# Exploring a minibinder along a strand of a DUF5067 protein

Let's begin with the surface our binder covered: an exposed β-strand, with backbone groups free to pair, flanked by neighbouring strands and largely polar loops. It belongs to the DUF5067 domain-containing protein of Fructilactobacillus florum.

Here is the target: MKKRWLSVPIILSSGLLAGCSFVNPGANRQSKSTNQKTTSQPVKASFENNILKTNQATIKITAVKTTRPNQTYPQPIITFIYKTTNNGSTSITPQSTWKKSFNALQQGNQLPTTTLKDPSIPDNNQRQLQSNQSVENATSYQLKNQTDPVTLQATISKSEQPFSDSKQQNLDTITLGSQIYNIKQ

And here is the starting minibinder, 66 residues long: ELLQEIKKKDPVYKKMSPELQKKFDEALEQAVKEGKTGSNDQVNVLDGDTWYQFDFKLKKFKKLNQ

Computed backbone of the complex, before any changes:
Amino acid sequence: MKKRWLSVPIILSSGLLAGCSFVNPGANRQSKSTNQKTTSQPVKASFENNILKTNQATIKITAVKTTRPNQTYPQPIITFIYKTTNNGSTSITPQSTWKKSFNALQQGNQLPTTTLKDPSIPDNNQRQLQSNQSVENATSYQLKNQTDPVTLQATISKSEQPFSDSKQQNLDTITLGSQIYNIKQ
Amino acid sequence: ELLQEIKKKDPVYKKMSPELQKKFDEALEQAVKEGKTGSNDQVNVLDGDTWYQFDFKLKKFKKLNQ
């Protein structure tokens, strides 16, 4: 047991140790903040094969499930399970990214979102994703019925200022495509 | 090229069970009603654990990996 030597836990605050190792002259340069990988991606946005790809995010749908009515949820529910990846430099959440990207329809009618509490379904709606982070999440909708197909339509907006108000509004939204899911068993 | 002619000749569709074919016919009909038949639209039907897809760009039925 003679490790008295090892009792120098002070190592941790080395700043006291040798007088002052400058916080680092070294960092002075390399902090070149290559931070921004400047990969100006010439990304063409798309929604095909259950994958949405944009400059800001990738959303890969990995499962589509339905829940029949029960005492807790009297309406049938469709749940999309997906993985969201932040392709950009600004923080995003899975819920907000999904909501601005997709409309779900059944028989031409928009479906309202709903909350399904089920421990087998991921819930990371509000998780803040930094650049290149990913997380699995889910979004659920109330169905009108359990037999008609559900259309998931993807769009993006090119304008953050939809304001020139005049006649260009419809030019600021691009439809990327749709995935139609037959949910009948 | 009409969907009916594609179905008659597509080897993947022809090997589907009648029940799976009917599910596809219903989903394809809904896609037509909604105007979702452009080259960026796809129709998906689950059979067991396997997703099958019709791709309006390729005009073909295919089995997806998964």
């Amino acid at each position: 047991m003679k490790k008295r030597w090892l009792s120098v836990p002070i190592i941790l605050s080395s700043g006291l140790l040798a007088g002052c190792s400058f916080v680092n002259p070294g960092a002075n340069r390399q902090s070149k903040s290559t931070n921004q990988k400047t990969t100006s991606q010439p990304v063409k946005a798309s929604f095909e094969n259950n994958i949405l790809k944009t400059n800001q995010a990738t959303i890969k749908i990995t499962a589509v499930k339905t829940t029949r009515p029960n005492q807790t949820y009297p309406q049938p529910i469709i749940t999309f399970i997906y993985k969201t990846t932040n392709n950009g430099s600004t923080s995003i959440t899975p819920q907000s990214t999904w909501k601005k990207s997709f409309n779900a329809l059944q028989q031409g009618n928009q479906l309202p979102t709903t909350t399904l509490k089920d421990p087998s379904i991921p819930d990371n709606n509000q998780r803040q994703l930094q650049s290149n982070q990913s997380v699995e999440n889910a979004t659920s909708y109330q169905l009108k019925n359990q037999t008609d197909p559900v259309t998931l339509q993807a769009t993006i907006s090119k304008s953050e200022q939809p304001f020139s108000d005049s006649k260009q509004q419809n030019l600021d939204t691009i439809t990327l495509g749709s995935q139609i899911y037959n949910i009948k068993q | 090229e009409l969907l009916q002619e594609i179905k008659k000749k597509d080897p993947v569709y022809k090997k589907m069970s009648p029940e799976l074919q009917k599910k596809f016919d219903e989903a394809l009909e809904q896609a037509v009603k909604e105007g979702k038949t452009g080259s960026n639209d796809q129709v998906n039907v689950l059979d067991g654990d396997t997703w099958y897809q019709f791709d309006f760009k390729l005009k073909k039925f295919k089995k997806l990996n998964q």

All the structures and binding effects that follow were computed, and none was measured.

In the starting model, the binder's first strand paired with the target's Ser178 to Asn182 through the backbones of binder Gln42 and Asn44. The binder's third helix lay alongside, reaching target Pro149, Thr151 and Lys184, while binder Trp51 rested against target Val64 and Tyr181. At each step, a script made one or two swaps in the best design so far, which I'll call the incumbent.

## Step 1: Q42I and Q53V

We began with Q42I and Q53V, on the binder's first and second strands, and predicted binding was greatly reduced. Gln42 had hydrogen-bonded to target Asn49 and Gln179, which Gln53 only grazed. The variant could not be placed reliably. Losing the Gln42 amide was a plausible cause, though the swaps were not separated.

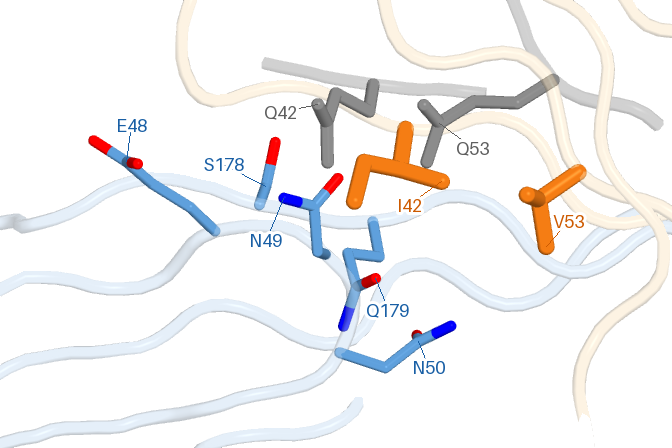
Q42I and Q53V near target Glu48, Asn49 and Gln179, with old side chains gray, new ones orange and target residues blue. The close-ups each come from a single predicted structure, whose polar contacts are dashed; the text goes by what most predictions agree on, which may be fewer bonds.

## Step 2: Q42Y

Q42Y alone was predicted to destabilize the complex severely. Again, no dependable binding mode emerged. Tyrosine can hydrogen-bond, but its large, rigid ring probably could not reproduce glutamine's fit between target Asn49 and Gln179.

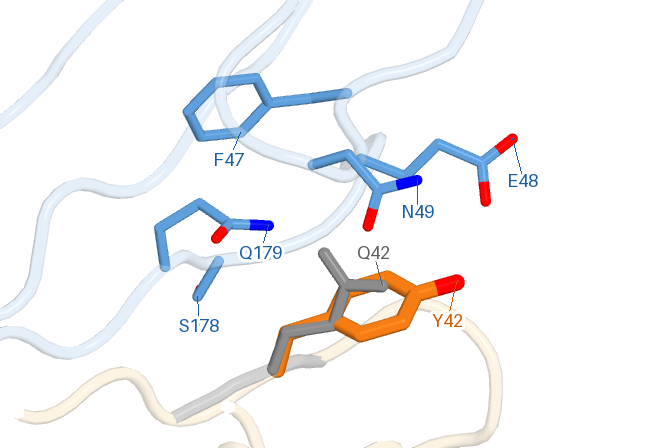
Q42Y laid onto the incumbent's pose, beside target Phe47, Glu48, Asn49 and Gln179.

## Step 3: D41L

For D41L, on the first strand, the predicted effect was negative. Aspartate had hydrogen-bonded to the backbone of target Ser178, whereas leucine just leaned on Ser178 and Ile180. Binder Glu34 and Lys36 also let go of target Thr151. New contacts appeared elsewhere, but apparently did not repay the losses.

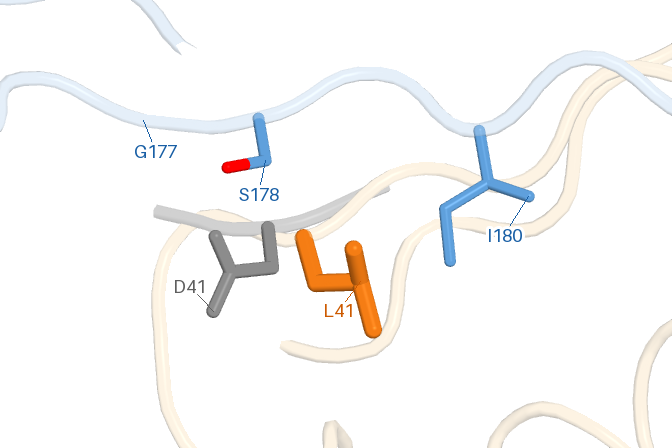
D41L beside target Gly177, Ser178 and Ile180.

## Step 4: N44M

Further along that strand, N44M left predicted binding essentially unchanged. Methionine gave up asparagine's side-chain hydrogen bonds to target Gln179 and the Ile180 backbone, but kept the strand pairing and lay against target Ile180 and Tyr181. The binder shifted, and the new packing may have offset the lost polar contacts. The incumbent stayed.

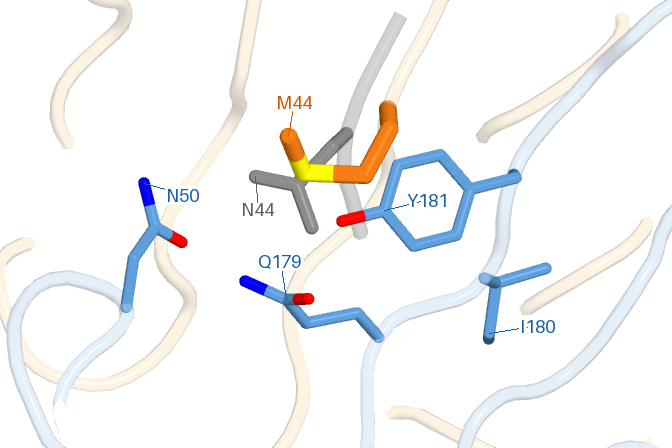
N44M among target Asn50, Gln179, Ile180 and Tyr181.

## Step 5: N44L and N65E

With N44L and N65E, the design was predicted to bind worse. Leucine also kept the pairing and lost the side-chain hydrogen bonds, settling against target Gln179 and Tyr181. Perhaps its branched shape compensated less well than flexible methionine. Position 65, in the binder's tail, made no lasting contact either way, though its new charge could have mattered.

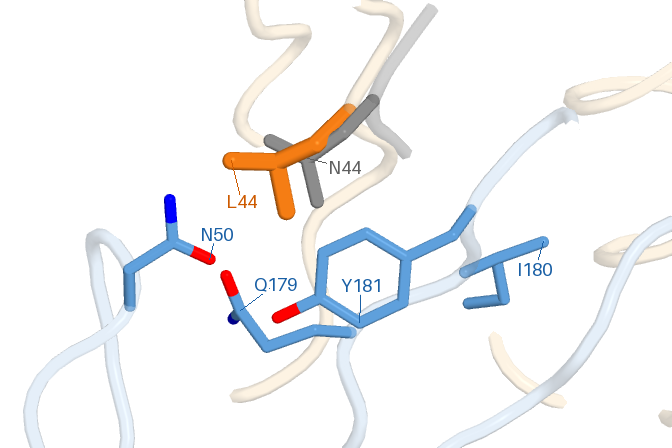
N44L with target Asn50, Gln179, Ile180 and Tyr181.

## Step 6: Q42L

Q42L reduced predicted binding. Leucine preserved the backbone pairing with target Ser178 and Ile180, but could not hydrogen-bond to Asn49 or Gln179. The binder moved, and its Glu26 lost a salt bridge to target Lys184. Since leucine is roughly glutamine's size, this suggested that filling the space was not enough.

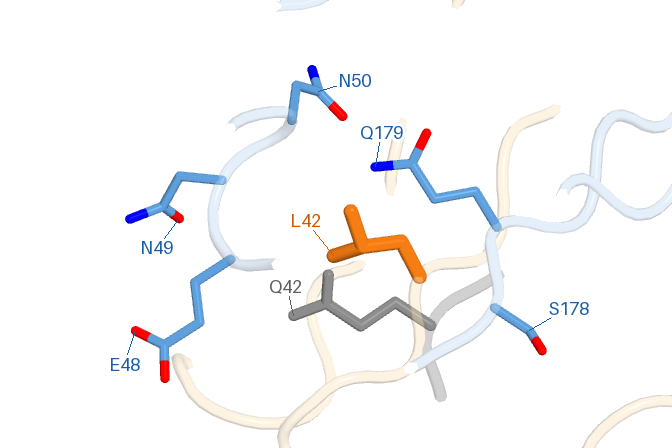
Q42L near target Glu48, Asn49, Ser178 and Gln179.

## Step 7: E26D and Q42E

Together, E26D and Q42E were predicted to destabilize the complex. The variant's placement was too uncertain to read contacts from. Glutamate has glutamine's shape but adds a charge, here near target Glu48, and lacks the amide's hydrogen-bond donor. The shorter Asp26 might also have struggled to reach target Lys184. Either swap could have been responsible.

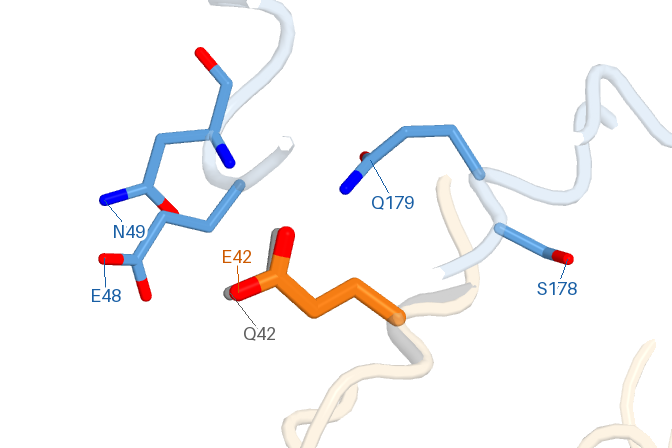
Q42E laid onto the incumbent's pose, near target Glu48, Asn49, Ser178 and Gln179.

## Step 8: L46F

Next came L46F, on the first strand, and predicted binding improved. Neither leucine nor phenylalanine held a steady contact with the target, although binder Lys62 gained a hydrogen bond to target Asn49. The ring may have adjusted the binder's own packing, but the contacts offered no direct explanation. This became the incumbent.

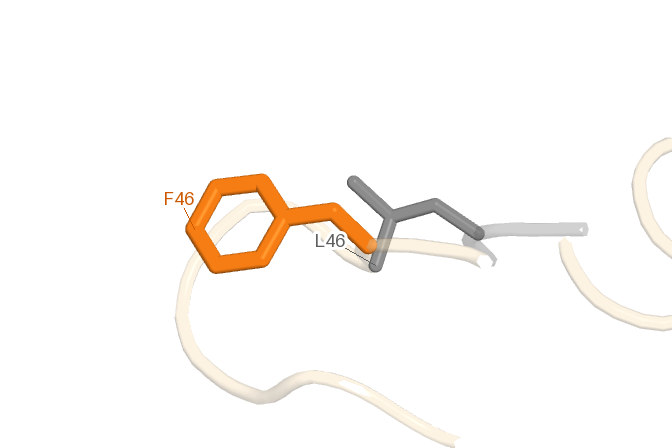
L46F, with no target residue close enough to draw.

## Step 9: N65D

With Phe46 carried forward, N65D had a roughly neutral predicted effect. Neither side chain engaged the target from this tail position. Binder Gln42 lost some packing against target Asn49, at no evident cost, and the swap was left behind.

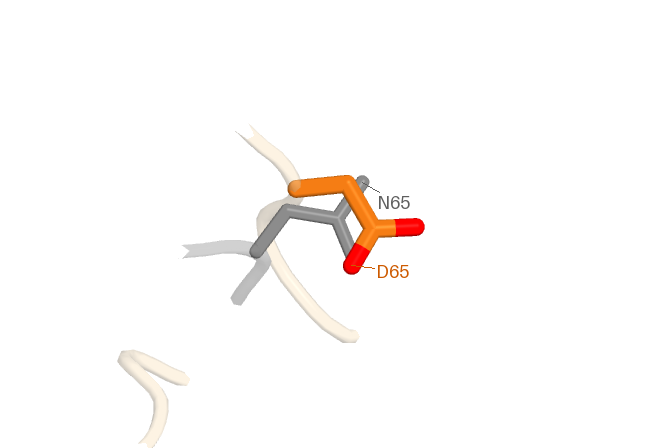
N65D, with no target residue within drawing distance.

## Step 10: K62L

K62L, on the third strand, was predicted to bind about as well as the incumbent, which stayed. Leucine dropped lysine's hydrogen bond to target Asn49 and put nothing in its place. So that bond looked dispensable, and was unlikely to explain the gain from Phe46.

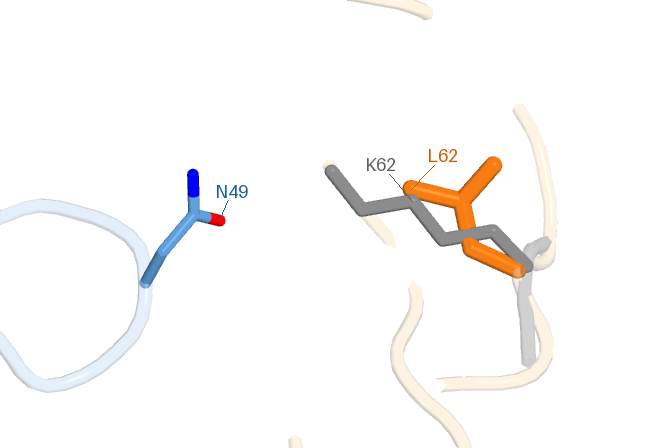
K62L beside target Asn49.

## Step 11: E19R and Q42R

The predicted effect of E19R with Q42R was strongly negative. Glu19, on the third helix, had no regular partner on the target, while Gln42 had linked target Asn49 and Gln179. No trustworthy arrangement was found for the variant. Given the earlier single swaps, the long, charged Arg42 was the likelier culprit.

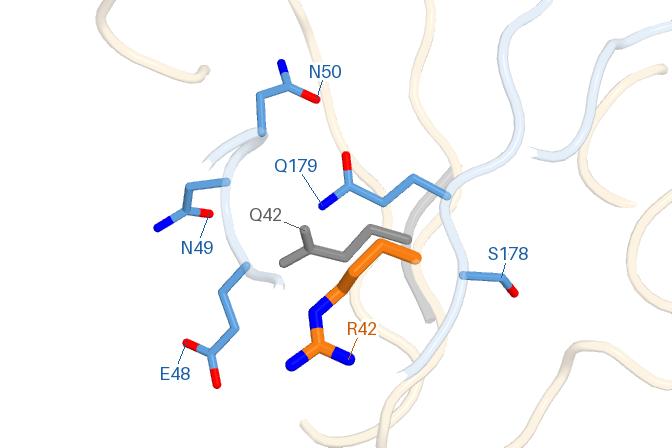
Q42R near target Glu48, Asn49, Ser178 and Gln179.

## Step 12: Q53R and L64M

Q53R with L64M left predicted binding about where it was. Binder Arg53 now touched and hydrogen-bonded to target Asn49, while binder Lys62 lost its bond there, so one partner may simply have replaced another. Met64, on the third strand, gave up leucine's faint contact with target Asn50. Neither swap was kept.

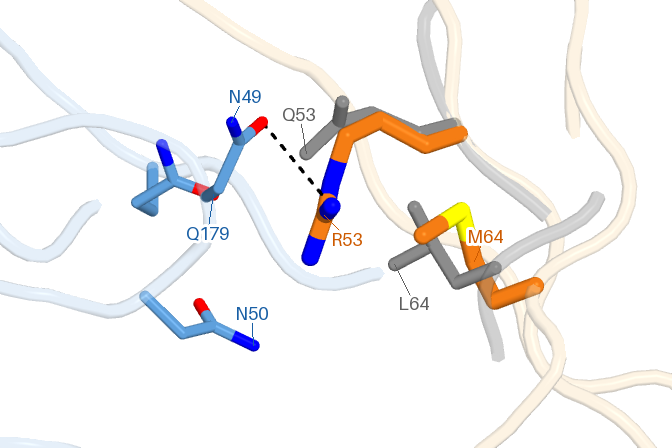
Q53R and L64M near target Asn49, Asn50 and Gln179.

## Step 13: K23S and Q66H

After K23S and Q66H, predicted binding was much the same, and the incumbent remained. Position 23, on the third helix, hydrogen-bonded to target Asn182 through its backbone, which serine could still do despite losing lysine's packing. The binder's terminal residue found no persistent partner as glutamine or histidine.

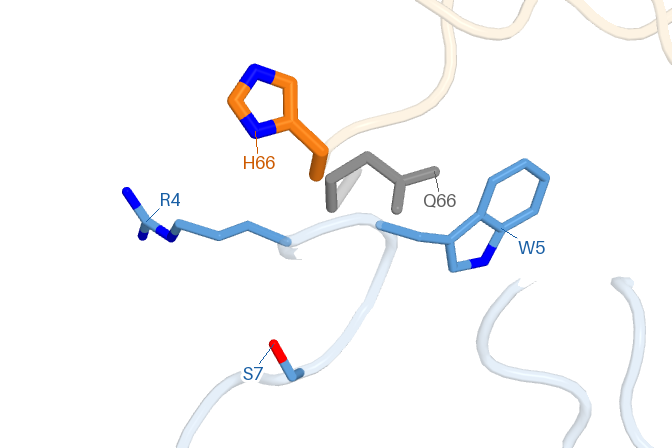
Q66H with target Arg4, Trp5 and Ser7.

## Step 14: K36V and D49L

Two loop swaps, K36V and D49L, were predicted to stabilize the complex. Lys36 had lain against target Thr151 and Ile180, whereas valine touched just Ile180, a natural partner for a compact hydrophobic group. Binder Glu34 also gained packing against target Gln107 and a hydrogen bond to its backbone. Position 49 of the binder had no steady contact before or after. Both swaps entered the incumbent, their separate contributions unresolved by this step.

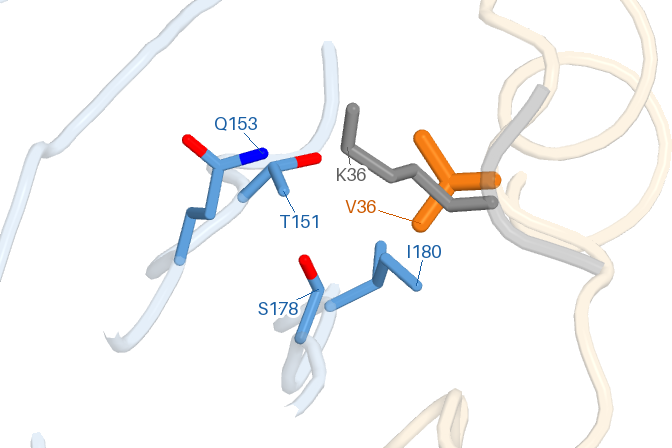
K36V among target Thr151, Gln153, Ser178 and Ile180.

## Step 15: V36K

V36K restored the lysine while keeping binder Leu49, and the design was predicted to bind worse. Lysine rested on target Thr151 instead of Ile180, and binder Glu34 lost its hold on target Gln107. This reversal isolated position 36: valine itself helped, perhaps by covering Ile180 while leaving Glu34 room to reach its partner. Val36 stayed.

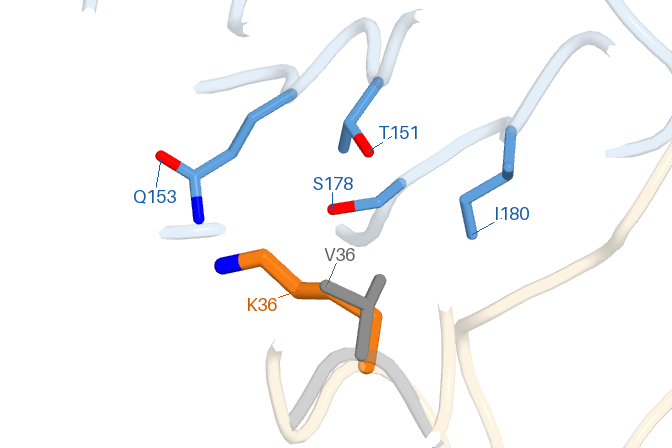
V36K among target Thr151, Gln153, Ser178 and Ile180.

## Step 16: N40K and N65D

N40K with N65D made no appreciable difference to predicted binding. In the loop before the binder's first strand, Asn40 had only skimmed the target. Lys40 lay against target Leu176 and paired its backbone with Ser178, while binder position 65 remained unengaged. The added contacts brought no evident benefit, and neither swap was retained.

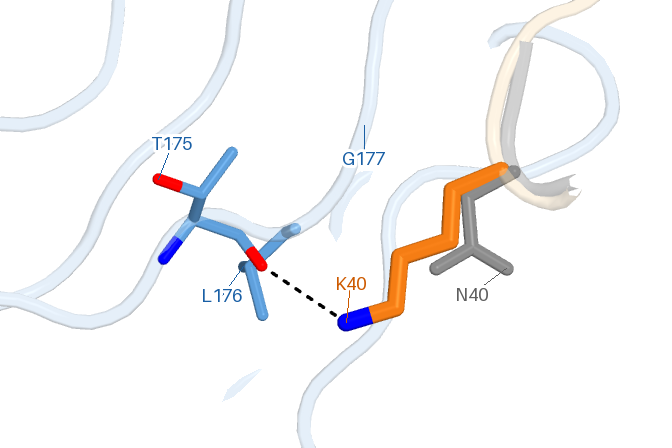
N40K beside target Thr175, Leu176 and Gly177.

## The resulting design

The best design overall came from step 14 and carried L46F, K36V and D49L. It was predicted to bind far better than the start, with a confidently modelled interface.

Here is its sequence: ELLQEIKKKDPVYKKMSPELQKKFDEALEQAVKEGVTGSNDQVNVFDGLTWYQFDFKLKKFKKLNQ

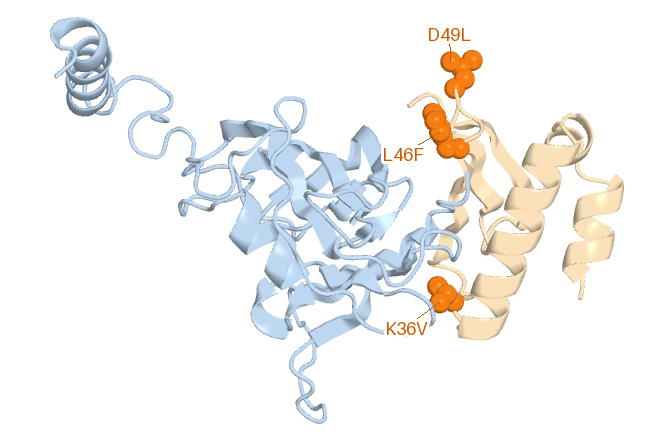
The whole final complex, with the target pale blue, the binder pale orange and the side chains from L46F, K36V and D49L as orange spheres.

## What this target wants from a binder

The predictions favored a binder strand paired with target Ser178 to Asn182, with Gln42 offering a neutral amide to target Asn49 and Gln179. Asp41 was preferred to leucine, probably for its hydrogen bond to the target backbone. Position 44 accepted asparagine or methionine, while leucine fared worse in a paired swap.

Around that strand, they favored compact, hydrophobic Val36 against target Ile180, and aromatic Phe46, whose benefit seemed indirect. Binder Leu49 came along without a demonstrated role. The binder's Glu26, Gln30, Glu34, Val43, Val45 and Trp51 also lined the interface, but none was tested alone, and its tail looked largely indifferent.

What the predictions argued against most was replacing Gln42. Every variant that did so, whether with an aliphatic, aromatic or charged side chain, was predicted to bind worse.